The starting design is a nanobody that sits against a DUF6176 family protein from Streptococcus suis, mainly through CDR3, with CDR1 and CDR2 adding salt bridges. The structures and binding effects described here all come from computation, and nothing has been measured.

Target: MKLNVELSRFRVKEGKTVQVDEWMAFLNEHMEDTLLTLEGEKMYVETIFREVLDGREYLYWYSIQAEGGNEVEDSESYIDKKHLEYWEECIDPSYGMVDLEPQVIMIPKPIYETMEELDRQYDETFKK

Starting nanobody: QVQLQESGGGLVQAGGSLRLSCAASGRTSSIKTTGWFRQAPGKEREFVAAIRADNGKTKYVDSVKGRFTISRDNSKNTVYLEMNSLKPEDTAVYYCGASLSSNNRAPGGFLAAYWGQGTQVTVSS

The two are predicted to dock like this:
Amino acid sequence: MKLNVELSRFRVKEGKTVQVDEWMAFLNEHMEDTLLTLEGEKMYVETIFREVLDGREYLYWYSIQAEGGNEVEDSESYIDKKHLEYWEECIDPSYGMVDLEPQVIMIPKPIYETMEELDRQYDETFKK
Amino acid sequence: QVQLQESGGGLVQAGGSLRLSCAASGRTSSIKTTGWFRQAPGKEREFVAAIRADNGKTKYVDSVKGRFTISRDNSKNTVYLEMNSLKPEDTAVYYCGASLSSNNRAPGGFLAAYWGQGTQVTVSS
């Protein structure tokens, strides 16, 4: 299993704080369906953080993901379609992104073994 | 850190071709996505094309599909943009961009964390 641990920073467009609030509330309110989209993507952990720094607003995406899952743009899920709409409305593409480099990745053995089992089972669950 | 150096820009007649190169150095094994953007004077920078290092999947903006080809040379840490059937509206500064992320969350394109200096492409009519 090849495991990707990523943390990336994105900047919110000026004046879009309310829309980001709506975006985060949408994901929280539809958590069961949101979690189903993660299964198809081999996304084992995803956490979104929010910060205001020097008058600008930022979102951070932290994730632990195996390779070979579905891509969000190819999803038929209403969750992923809504996510992409909010992204286009809220995220400042001129900023690009800042990739933060992992220095130490600490995953206890029982948790890592659960991720390996999910990876092994993926083709049986989503191959067809 | 990752450093990117573009080359291959220049002046060409409409209908002509150019090949841009983006050479990466530094922590190149950490790069998951590389791509090209362009910016005409007074316009916003726009996505052109991207390629993933792990599976070679490519993305293109609609206006260049069928005319531009992005490719990667594994042995040289270099990504190419072959631009054919060039039009005056393709005139811009072209920037190479790279990310340590697969960009799986970003719609319709690619967001870069590292940027090159840019190379000018001018297409005369």

Numbering runs sequentially along each chain, with no antibody scheme. In CDR3, binder R105 pairs with target E41 and E46, while binder A106, P107 and L111 gather around target W87. Binder A112 makes a backbone hydrogen bond to target M97. In CDR2, binder R52, K57 and K59 meet target E71, D74 and E73, respectively.

Trial 1 is L100D, and its predicted binding is weaker than that of the running best, here the starting design. This CDR3 leucine rests against target D99 and hydrogen-bonds to it through the backbone. The variant has no reliable pose, but putting one carboxylate beside another plausibly causes repulsion. Leucine stays.

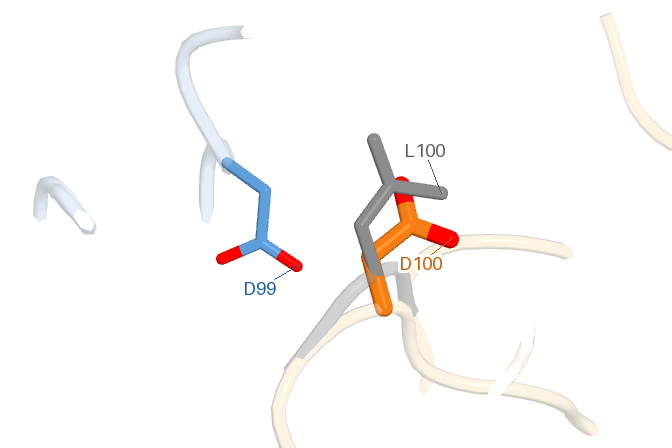
L100D beside target D99, with the old side chain gray, the new one orange and target residues blue. These views use one predicted model apiece and draw its polar contacts as dashes; the description keeps to bonds found in a majority of the models.

In trial 2, predicted affinity following R27Y is roughly maintained. The CDR1 arginine forms a salt bridge with target E101, which neutral tyrosine cannot do. That bridge may be dispensable, though the variant's pose is too uncertain to show whether anything replaces it. The swap is not kept.

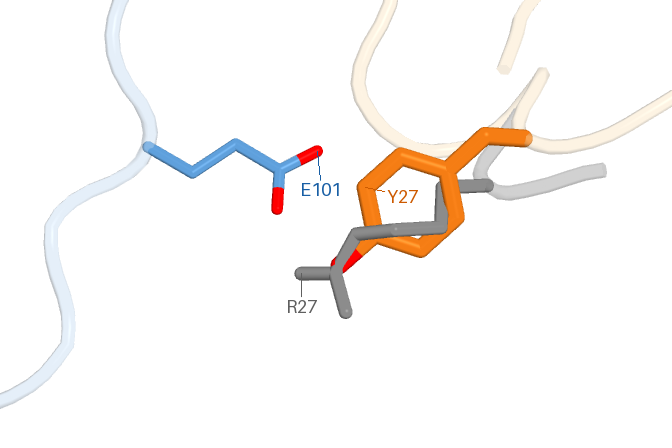
R27Y with target E101.

Under A113W, trial 3, the interface is expected to weaken. This CDR3 alanine lies against M97 in a target loop. Tryptophan may be too bulky there, although the variant cannot be placed with confidence.

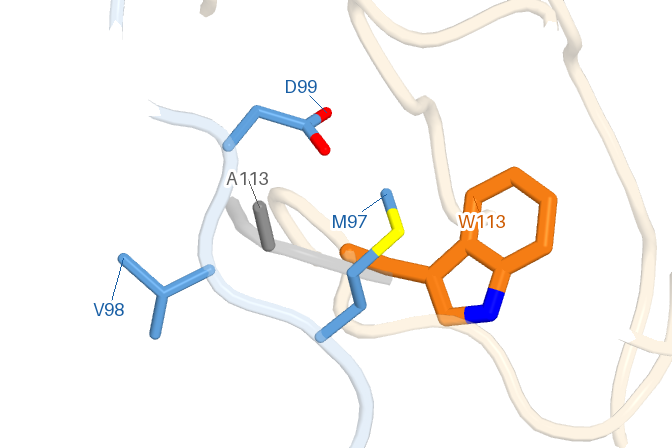
A113W with target M97, V98 and D99.

For trial 4, A113I, the predicted binding outlook is negative. Isoleucine is smaller than tryptophan but branches close to the backbone, and again no dependable pose emerges. The spot beside target M97 seems to have little spare room, and alanine remains.

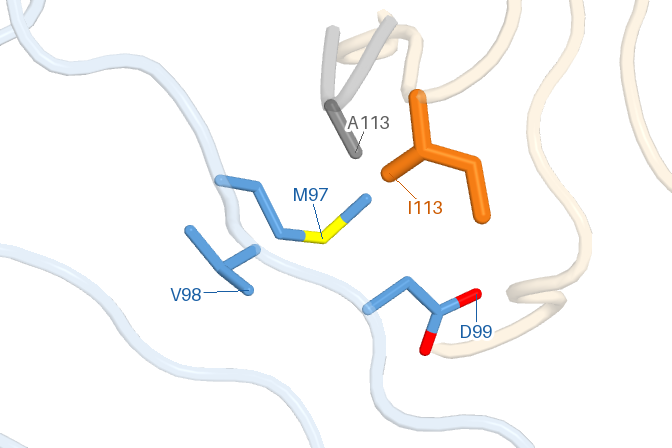
A113I with target M97, V98 and D99.

Trial 5 tests L111N, whose computed binding is on par with the running best. The CDR3 leucine touches target F10, W87, P93, G96 and M97, whereas asparagine retains only F10 and M97. Elsewhere, binder R105 settles against target E46. Losing so much nonpolar contact at no clear cost suggests that this position matters less than it appears to. Leucine is retained.

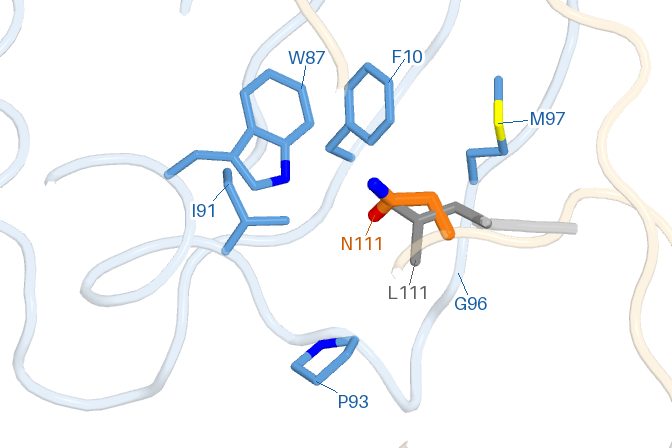
L111N with target F10, W87, I91, P93, G96 and M97.

With N104R in trial 6, predicted affinity increases. The CDR3 asparagine only grazes target V72. Arginine reaches farther, forming a salt bridge with target E71 and hydrogen bonds to Q65 and the backbone of E41. A long, positive hydrogen-bond donor suits this acidic region, which probably explains the gain. Binder R105 also picks up a hydrogen bond to target T37 while losing touch with W87. The swap carries forward.

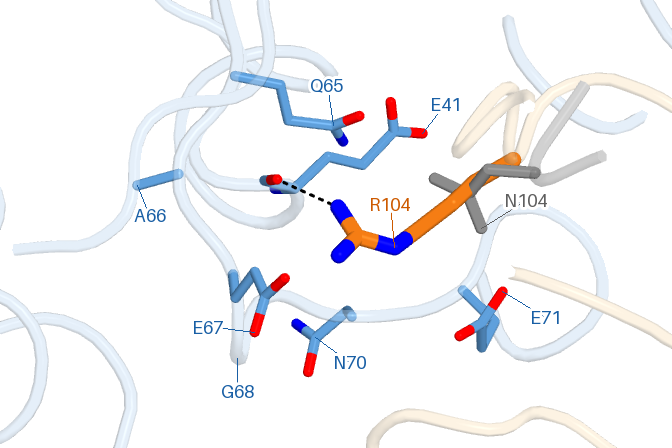
N104R with target E41, Q65, N70, E71 and nearby loop residues.

Trial 7 introduces G108F, and the modelled interface becomes stronger. Both residues make the same backbone hydrogen bond to target E73, and the ring adds no steady contact in this model. Instead, binder R104 fits more closely against target E41, Q65 and N70. Replacing a flexible glycine may steady CDR3. F108 is kept.

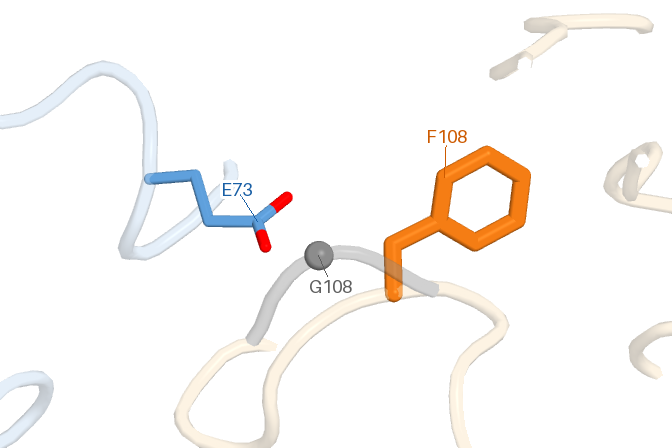
G108F with target E73, the old binder laid onto the new pose.

The predicted outlook for A112T, trial 8, is neutral. Alanine's backbone hydrogen bond to target M97 gives way to a glancing contact. Binder F110 gains contact with target W87 and E88, but binder L111 leaves target F10, and binder N103 loses its backbone bond to target E6. The shifts may cancel out, and the running best is unchanged.

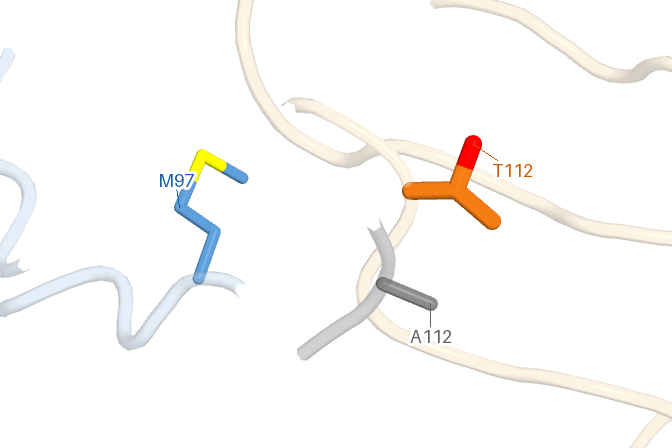
A112T with target M97.

Trial 9 is A106I, predicted to bind more strongly than the running best. Alanine touches only target W87, while isoleucine also reaches F10 and W61. The larger hydrocarbon side chain appears to fill space among these aromatic rings. Binder N103 also gains a hydrogen bond to target E46. I106 joins the design.

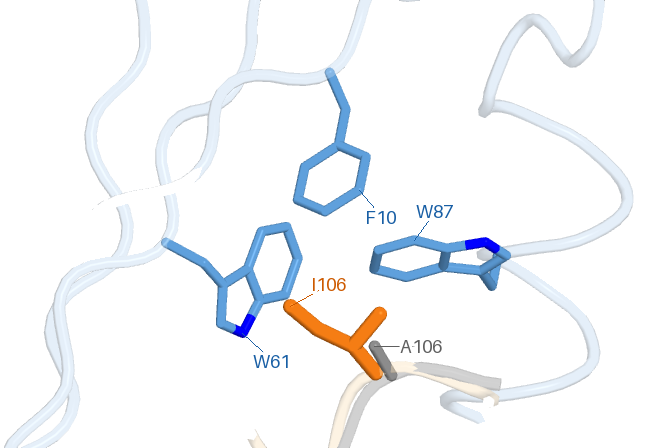
A106I with target F10, W61 and W87.

Following N103W in trial 10, computed affinity decreases. This CDR3 asparagine hydrogen-bonds to E46 and S63 on the target's strands. Tryptophan keeps the backbone bond to target E6 but trades those side-chain bonds for contact with M43, E46, W61 and W87. Binder R104 also loses some of its fit. The extra surface apparently fails to repay the lost polar pairing, so asparagine stays.

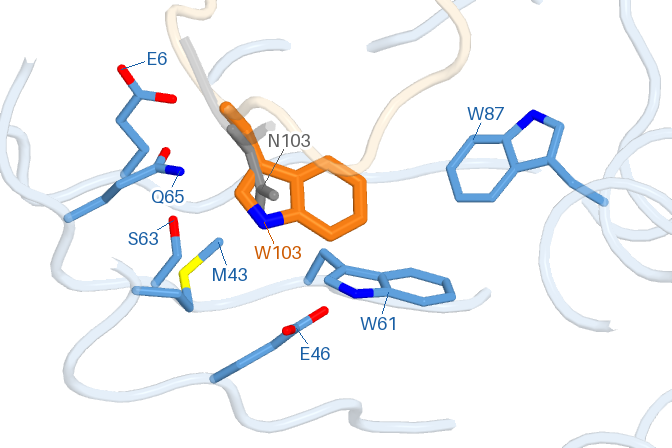
N103W with target E6, M43, E46, W61, S63, Q65 and W87.

Trial 11 returns to A112T, now alongside I106, and the interface is predicted to strengthen. This time the backbone bond to target M97 survives, while binder F108 meets target E71 and binder F110 meets target E88. However, binder K59 loses its salt bridge and binder N103 its bonds to target E6 and E46, so the contacts give no clean explanation. The swap is kept, and the contrast with trial 8 suggests that its value depends on its neighbours.

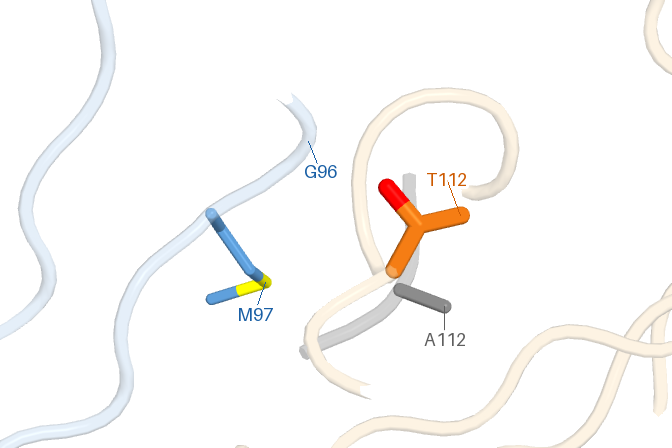
A112T with target G96 and M97.

For A53L, trial 12, the computed outlook is positive. Neither residue at this CDR2 position makes steady contact with the target. Meanwhile, binder R104 exchanges its salt bridge with target E71 for hydrogen bonds to the backbone of target E41, A66 and N70. The benefit is presumably indirect, perhaps through the way the loops sit together. L53 carries forward.

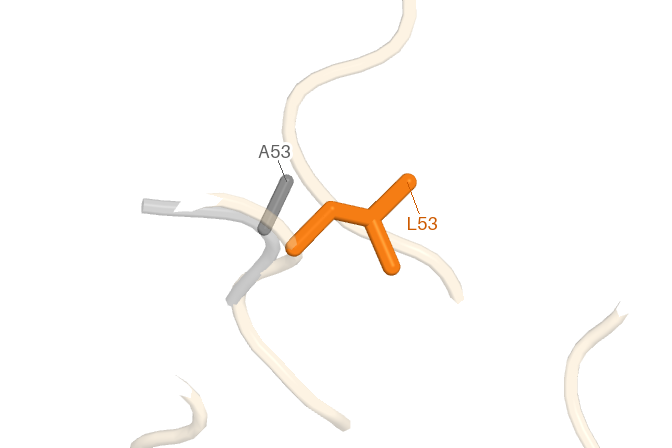
A53L, with no target residue close enough to be drawn.

Trial 13 assesses P107L, and predicted binding is far weaker than that of the running best. Proline rests on L84 and W87 of a target helix. Leucine keeps both contacts and adds E73 and E88, yet binder S102 loses its hydrogen bonds to target N4 and E6, and binder R104 its bond to target N70. Proline's ring probably holds CDR3 in a shape that supports those bonds, and it stays.

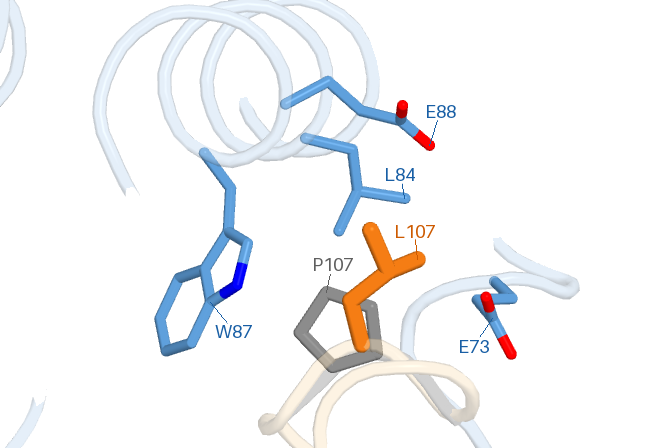
P107L with target E73, L84, W87 and E88.

Predicted affinity falls with T112N in trial 14. The backbone bond to target M97 persists, and binder R105 regains its bond to target T37, so the contacts do not explain the drop. Threonine's branched side chain may better support the local backbone shape, and it is retained.

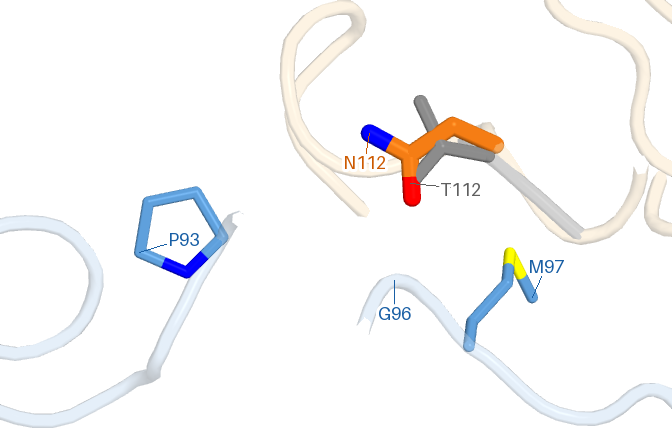
T112N with target P93, G96 and M97.

Under A113M, trial 15, the modelled interface weakens. Alanine touches target M97, whereas methionine lies against target D99 instead, a poor partner for a nonpolar chain. As with tryptophan and isoleucine, a larger residue seems not to fit where alanine does. The swap is dropped.

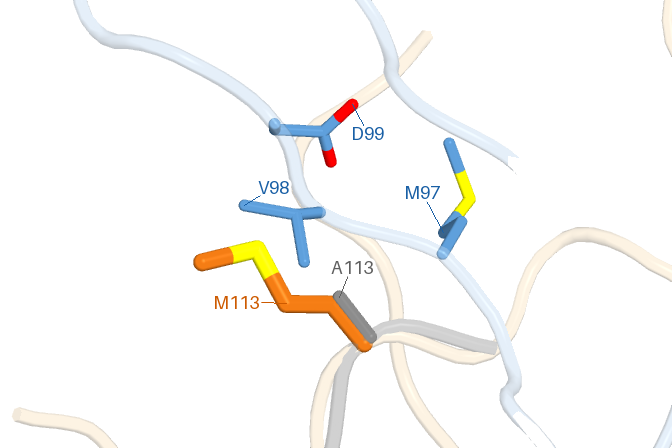
A113M with target M97, V98 and D99.

The best design overall is A53L+N104R+A106I+G108F+A112T. It is predicted to bind far better than the start, with a confidently modelled interface.

Final nanobody: QVQLQESGGGLVQAGGSLRLSCAASGRTSSIKTTGWFRQAPGKEREFVAAIRLDNGKTKYVDSVKGRFTISRDNSKNTVYLEMNSLKPEDTAVYYCGASLSSNRRIPFGFLTAYWGQGTQVTVSS

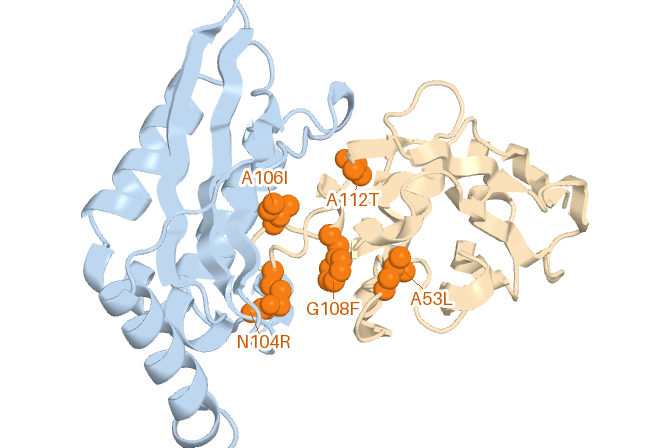
The whole final complex, with the target pale blue, the binder pale orange and the side chains that differ from the start as orange spheres.

For this target, the predictions favor a CDR3 that serves both an acidic surface and an aromatic patch. On the polar side, use arginine at binder 104 to reach the target backbone around E41 and A66 to N70, and keep R105 for target E41, E46 and D80. Small polar residues at binder 101 to 103 supply hydrogen bonds to the target's strands. On the aromatic side, the models favor isoleucine at 106 against target F10 and W87, with proline at 107 and F110 also resting on W87. Phenylalanine at 108, leucine at 53 and, alongside I106, threonine at 112 seem to help largely indirectly. Binder 27 and 111 each tolerate the one alternative tried. Avoid a negative charge at 100, tryptophan at 103, asparagine at 112 and larger side chains at 113, and above all keep the proline at 107.